User: The target is a CO dehydrogenase flavoprotein C-terminal domain-containing protein from a Pelagibacterales bacterium, possibly a single domain of it: MFETSLKSGEIIEAIEFEIPQKSNYQKLPNPASRYAVVGVYVAKYKRGVNVAVTGAKSCVYNAKDLAGALSKNFSSSAINNVKITSSGMNSDIHASANYRANMVKTFAQKAVDAC

The starting binder is a nanobody: QVQLVESGGGLVQAGGSLRLSCAASGYTSSILMMGWFRQAPGKEREGVAAMLLEIDMTLYADSVKGRFTISRDKGKNTVYLQMDSLKPEDTATYYCAAQRYLSPGGTFDQWGQGTQVTVSS

A model of the two together, with the target as the first chain:
């Protein structure tokens, strides 16, 4: 199982790196900021999938439930039933926490389809 | 559409340091990730480090974490690989590579010519 190190304020931990067979990043831009409202990076490796999410929480995080579902079936339909909780997500005048949770799923699906 | 030029390779003693640079030119707004790969004679090419440029997210191979650091200049399309505590097994040709937003199959599809790194014992 692979996890990513993120530089959004700090590197939390080093992770195992392998060349992904496929990867893509999809974002909902925020025109008032260089940072996305939500951005989702999907990477498929020989032994699994990693999903990194930016903009939805205060730091970039690994979406392990999405990664688990995509590891079993690398398709946008595999995550149709994955529940993305809004707990801990940002909420502001640009986007509510619930909206960001929905967009995480949507942009994960877009990233998978673009692979 | 994108050209990648590596520099900074050379000969260094074990335990030493070296810094590689990769400058991207051409349609650089199309670049999603930049990274470093290496290939020793008789071995398959392997990923070393990569960075998702939008958010500076970094990835490292287990064999180099704690010793190598990928970084970049903000506002420029240049990435660096700082290689510390070098070992003879780090000897390889190092390639800069880029993945574009629309690369076929979501792969690294732009490659440099490579720069040789030799670590003597």
């Amino acid at each position: 199982m692979f996890e990513t190190s993120l530089k959004s304020g700090e590197i939390i931990e080093a992770i195992e790196f392998e060349i992904p067979q496929k990867s893509n990043y999809q974002k909902l831009p925020n025109p008032a900021s260089r940072y996305a409202v939500v951005g989702v990076y999907v990477a498929k490796y020989k032994r699994g999938v990693n999903v990194a999410v930016t903009g939805a929480k205060s730091c970039v995080y690994n979406a392990k439930d999405l990664a688990g579902a995509l590891s079993k079936n690398f398709s946008s339909s595999a995550i149709n039933n994955v529940k993305i909780t809004s707990s801990g997500m940002n909420s502001d005048i640009h986007a509510s926490a619930n909206y960001r949770a929905n967009m995480v799923k949507t942009f994960a699906q877009k990233a998978v389809d673009a692979c | 559409q994108v050209q990648l030029v590596e520099s900074g390779g050379g000969l260094v003693q074990a335990g030493g340091s070296l810094r590689l640079s990769c400058a991207a030119s051409g349609y650089t707004s199309s670049i999603l990730m930049m990274g470093w790969f290496r290939q020793a004679p008789g071995k398959e090419r392997e990923g070393v480090a990569a960075m998702l440029l939008e958010i500076d997210m970094t990835l490292y191979a287990d064999s180099v974490k704690g010793r190598f650091t990928i970084s970049r200049d903000k506002g420029k399309n240049t990435v660096y690989l700082q290689m510390d505590s070098l070992k003879p097994e780090d000897t390889a040709t190092y390639y800069c590579a880029a993945q574009r937003y629309l690369s076929p199959g979501g792969t690294f599809d732009q490659w440099g010519q490579g720069t040789q790194v030799t670590v003597s014992s």

Where is the site?

Expert: It covers strands and loops around target residues I15 to K27, along with Y41, A52, T54 and V60 and the C-terminal A114 and C115. The starting nanobody has no reliable placement on the target. All structures and binding effects here come from computation, not experiment. Numbering is sequential along each chain, not an antibody scheme, and mutations are always in the binder. Each design is compared with the incumbent, the best so far.

User: What does M33I do in CDR1?

Expert: It comes out behind in the prediction. Neither methionine nor the β-branched isoleucine gives a dependable pose, so contacts cannot explain the difference. The starting sequence stays.

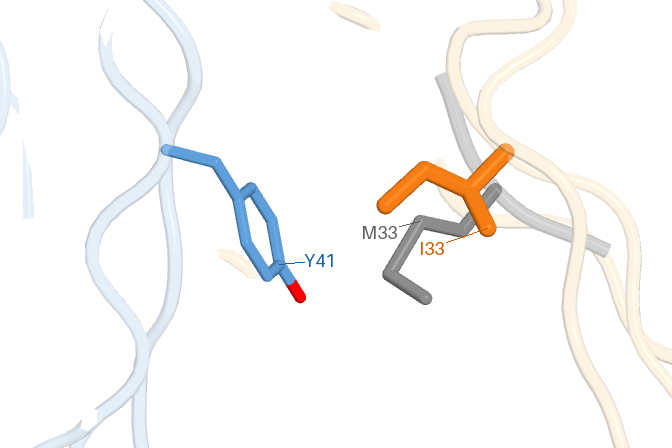
M33I near target Y41, with the old side chain gray, the new one orange and target residues blue. Dashes in these pictures mark polar contacts in a single prediction; the text counts only contacts that most of the models share.

User: And M33L?

Expert: Computed binding goes up sharply, making this the incumbent. The nanobody now settles into a pose, with L33 grazing target S23 and Y41. Such light contact hardly explains the gain. Since isoleucine is equally hydrophobic, leucine's shape may matter, perhaps by supporting the surrounding loops.

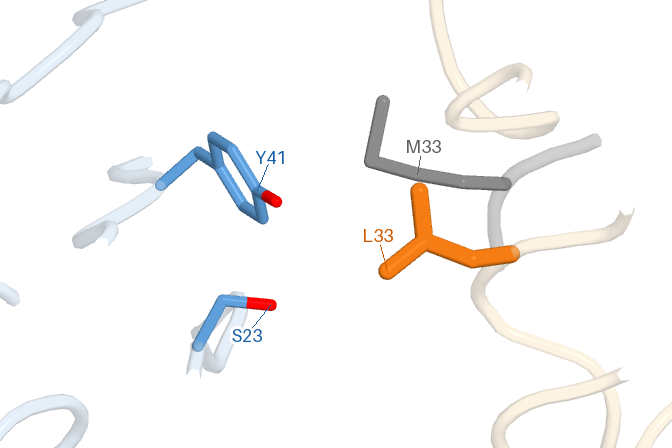
M33L with target S23 and Y41.

User: What about E54F+D56Q in CDR2?

Expert: The pair is predicted to impair binding severely, and the pose becomes uncertain. In the incumbent, binder E54 lies against target Y25 and forms a salt bridge with target K27, while binder D56 only brushes target K7. Phenylalanine cannot pair with lysine's charge, a plausible cost, though the mutations are not separated.

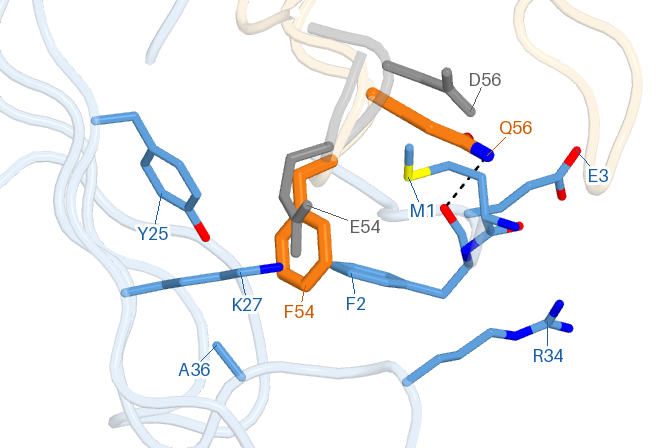
E54F+D56Q near target Y25, K27 and R34.

User: How does M57Y+T58V fare?

Expert: It underperforms badly in silico, with no trustworthy pose. Binder M57 nestles against target F17, Y41 and A52, while binder T58 just reaches that F17. A rigid tyrosine may not fit where flexible methionine does, but valine could contribute too.

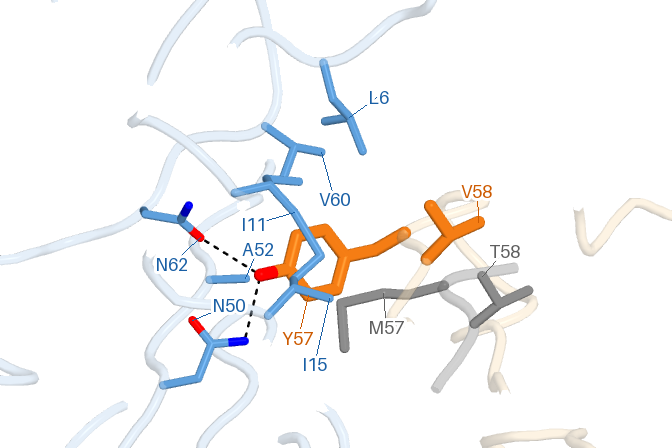
M57Y+T58V near target I15, A52 and V60.

User: And L33A+M57Q?

Expert: This is expected to hurt greatly, and the placement is again unreliable. Alanine trims away the leucine beside target S23 and Y41, and glutamine brings a polar amide to the hydrophobic patch at target F17, Y41 and A52. Either could be responsible.

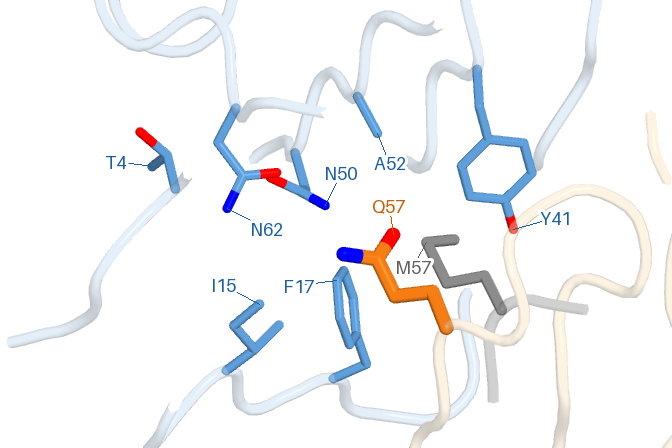
M57Q near target F17, Y41 and A52.

User: What happens with L32E+G105M?

Expert: Computed binding drops steeply, and no clear pose survives. In CDR1, L32 rests on target Y25, where a carboxylate is a poor substitute for a nonpolar side chain. In CDR3, G105 skims target K22 and C115, possibly leaving little room for methionine.

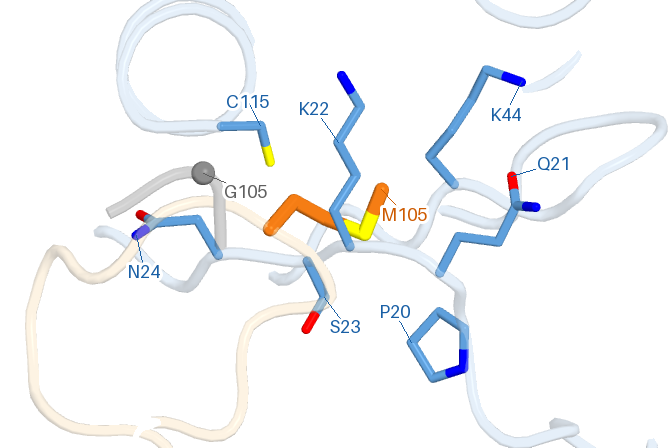
G105M overlaid on the incumbent's pose, near target K22, S23 and C115.

User: What about M57L+L59M in CDR2?

Expert: It outperforms the incumbent in silico and replaces it. Binder L57 keeps target F17 and Y41 but lets go of A52. Binder M59 keeps target F17, trading E18 and I19 for Y41. Both side chains remain nonpolar and now meet the same aromatic rings, which may make a snugger cluster. Neither earns the credit alone.

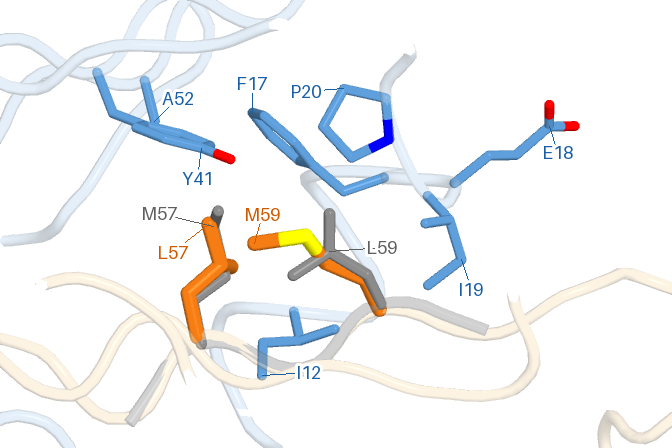
M57L+L59M with target F17, I19, Y41 and A52.

User: And E54D+T58I?

Expert: Predicted binding is essentially unchanged, so the incumbent stays. Binder D54 preserves the salt bridge to target K27 and the contact with target Y25, adding a hydrogen bond to that tyrosine. Binder I58, like threonine, only grazes target F17. Either acid seems able to serve at 54.

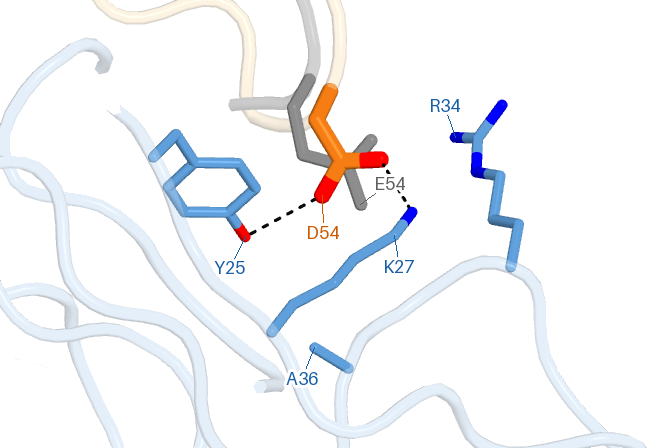
E54D with target Y25 and K27.

User: What does T58I+G106N do?

Expert: It falls far behind in the prediction. G106 in CDR3 makes a backbone-to-backbone hydrogen bond with target S23. Asparagine loses it and leans on target K22 instead, while binder I58 has no lasting target contact. Since T58I appears tolerable alongside E54D, G106N is the likelier cause.

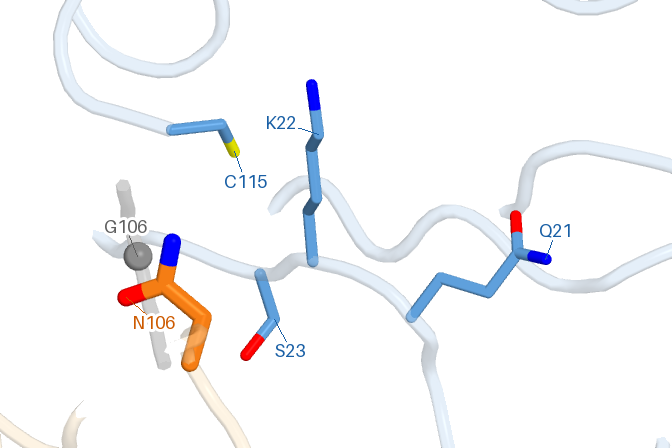
G106N with target K22 and S23.

User: How about L33P+G105V?

Expert: The pair is predicted to impair binding heavily, leaving the pose unresolved. Proline replaces the leucine near target S23 and Y41 and removes a backbone NH. Valine adds bulk where binder G105 brushes target K22, A114 and C115. Backbone strain and crowding are both plausible.

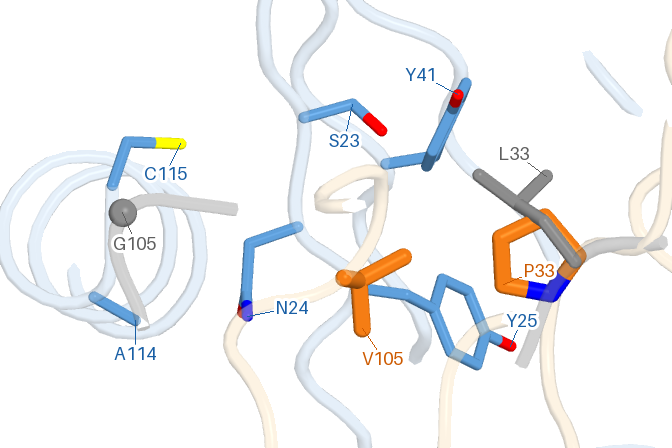
L33P+G105V overlaid on the incumbent's pose, near target S23, Y41, A114 and C115.

User: And G106E by itself?

Expert: Computed binding goes down a long way. The backbone hydrogen bond to target S23 disappears, and glutamate finds no consistent contact in return. Asparagine loses the same bond, suggesting that glycine's small size or flexibility lets the backbones meet.

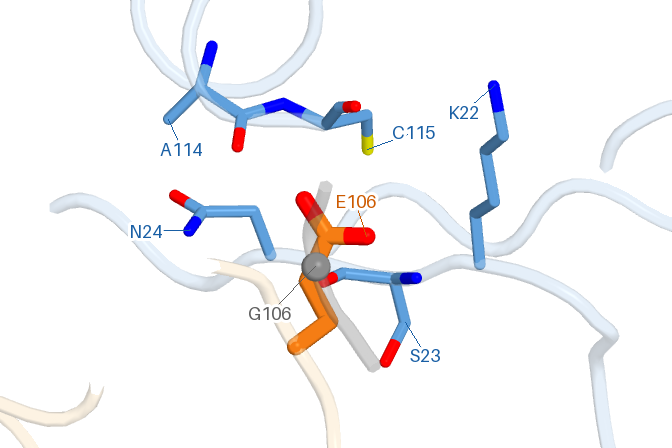
G106E near target K22, S23 and N24.

User: What about T58W+M59W?

Expert: It is expected to hurt substantially, and no credible pose remains. Binder T58 lightly touches target F17, and binder M59 sits against target F17 and Y41. Adjacent tryptophans may be too bulky for that surface.

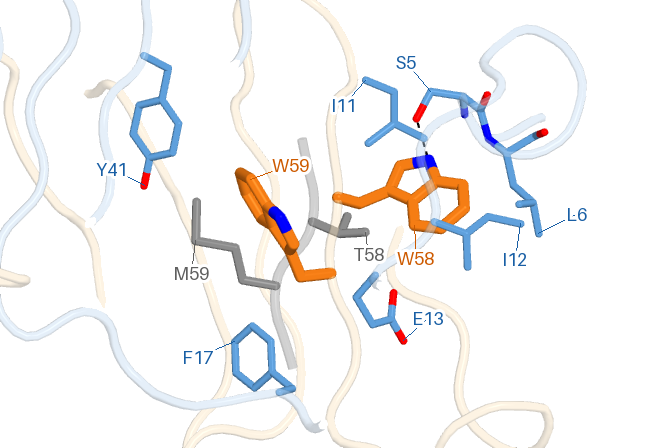
T58W+M59W near target I12, F17 and Y41.

User: And I55N+M59I?

Expert: This underperforms by a wide margin in silico, without a settled pose. Binder I55 covers target T54 and V60, a nonpolar contact that asparagine would make poorly. At binder position 59, isoleucine branches close to the backbone and may not reach target F17 and Y41 as methionine does. Their shares of the loss are unknown.

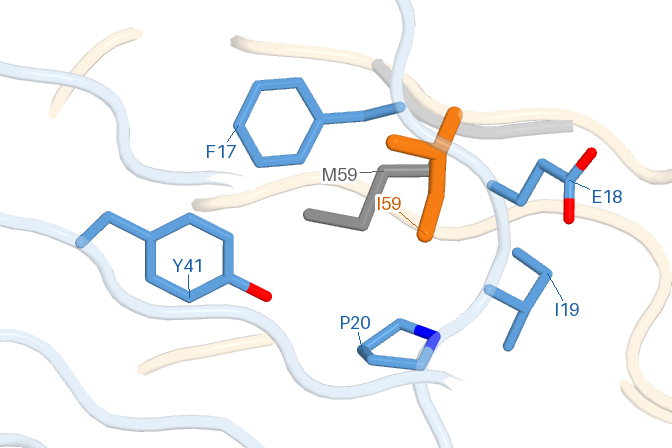
M59I overlaid on the incumbent's pose, near target F17, I19 and Y41.

User: How does L52M+L57V fare in CDR2?

Expert: It comes out behind in the prediction. Binder M52 adds target Y25 to leucine's contact with Y41, while the shorter binder V57 keeps target F17 but trades Y41 for I15. Elsewhere, binder L33 sits closer to target Y41, and hydrogen bonds link binder E54 to target Y25 and the backbones of binder T58 and target F17. With these gains, the contacts do not readily explain the decline.

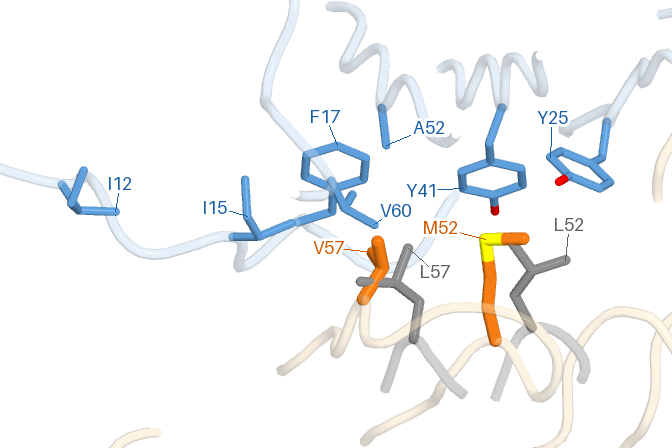
L52M+L57V with target I15, F17, Y25 and Y41.

User: What about L32Y+M59L?

Expert: It is predicted to improve binding and becomes the incumbent. Binder Y32 spreads across target N24, Y25 and Y41, where leucine reaches only Y25. The restored binder L59 keeps target F17 and Y41 and adds E18, I19 and P20. Binder T58 gains backbone hydrogen bonds to target I15 and F17, and framework Y60 meets target E16, although binder E54 leaves target Y25 and binder I55 leaves target V60. Broader packing and strand-like backbone pairing may explain the gain, which belongs to the pair.

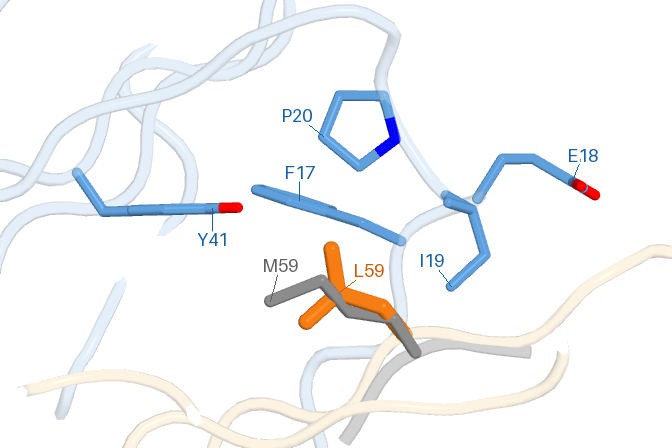
M59L with target F17, E18, I19, P20 and Y41.

User: And L57E?

Expert: Computed binding plunges, and the pose is no longer dependable. Binder L57 lies among target I15, F17 and Y41. Burying a carboxylate there probably costs its hydration without offering a compensating charge.

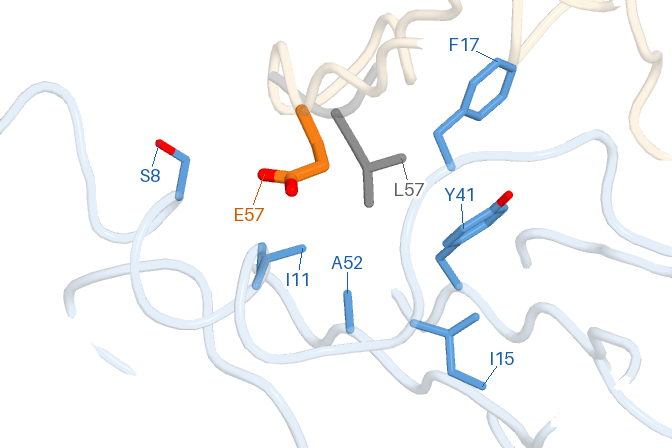
L57E near target I15, F17 and Y41.

User: What does L52H+L59I do?

Expert: It lands well behind in the prediction. Binder H52 retains leucine's contacts with target Y25 and Y41, though it is more polar. Binder I59 keeps target I19 and P20 and gains E16, but loses F17, E18 and Y41. Binder L57 also leaves target I15 and F17, and binder T58 loses its bond to target I15. New contacts from binder E54, I55 and Y60 apparently cannot offset a loosened hydrophobic cluster, though either mutation could cause it.

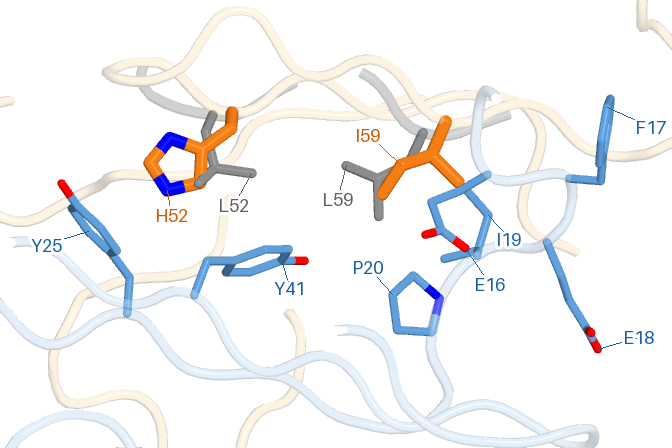
L52H+L59I with target F17, I19, Y25 and Y41.

User: How about Q99L+Y101R in CDR3?

Expert: This is expected to hurt a great deal. Binder Q99 hydrogen-bonds to the backbone of target S23, which leucine's side chain cannot do. Binder Y101 lies against target Y25 and K27, hydrogen-bonds to K27, and bonds through its backbone to target N24. Arginine merely brushes N24, and its charge may be unwelcome near K27. Binder Y32 and L59 also lose target Y41.

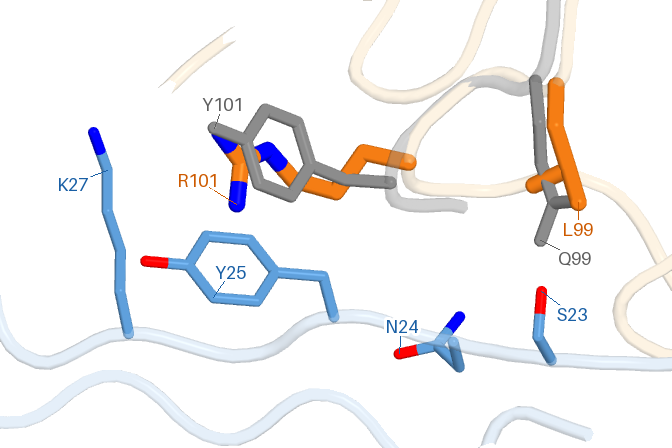
Q99L+Y101R with target S23, N24, Y25 and K27.

User: And L59F?

Expert: It strongly underperforms in silico. Binder F59 keeps target F17 and Y41 but loses E18, I19 and P20. Despite some new contacts elsewhere, binder T58 loses its backbone bond to target I15, framework K65 its salt bridge to target E18, and binder Y101 its hydrogen bond to target K27. The rigid ring probably shifts the nanobody out of its close fit.

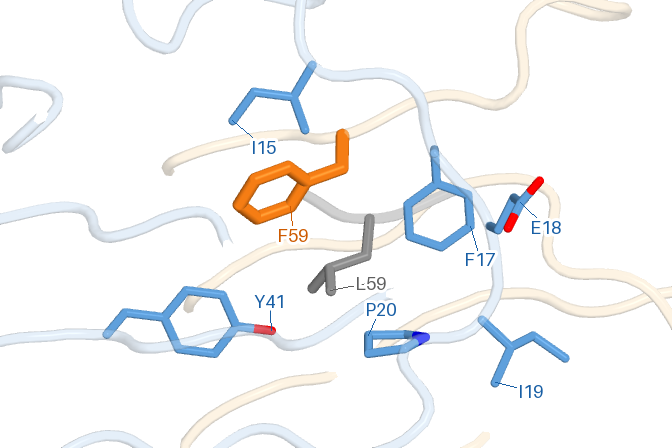
L59F with target F17, E18, I19, P20 and Y41.

User: Which design is best overall?

Expert: It carries L32Y+M33L+M57L, with position 59 back at its original leucine. It comes out far ahead of the start in the prediction, with a confidently modelled interface.

Its sequence is: QVQLVESGGGLVQAGGSLRLSCAASGYTSSIYLMGWFRQAPGKEREGVAAMLLEIDLTLYADSVKGRFTISRDKGKNTVYLQMDSLKPEDTATYYCAAQRYLSPGGTFDQWGQGTQVTVSS

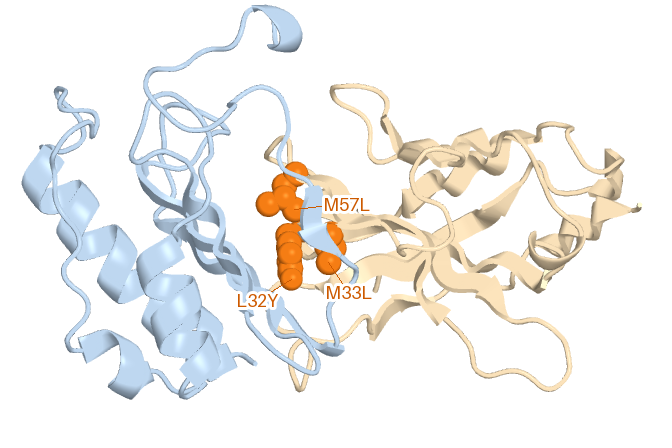
The final complex, with the target pale blue, the binder pale orange and side chains that differ from the start as orange spheres.

User: What does this target want from a binder?

Expert: The predictions favor medium-sized nonpolar side chains around target F17 and Y41, especially binder L57 and L59, with L52 and Y32 spanning target Y25 and Y41 and binder I55 covering target T54. Leucine is preferred at binder position 33 despite little direct contact.

Around this cluster, they favor backbone pairing of binder T58 and Y60 with target I15 and F17, and of binder G106 with target S23. The modelled interface also uses an acid at binder 54 for target K27, binder K65 for target E18, binder Q99 for target S23, and binder Y101 along target N24, Y25 and K27.

Single mutations argue most clearly against glutamate at binder 57 or 106, phenylalanine at 59 and isoleucine at 33. Paired mutations suggest, less firmly, avoiding bulk at 105, polar side chains at 55 and 57, isoleucine at 59, and loss of the acid at 54.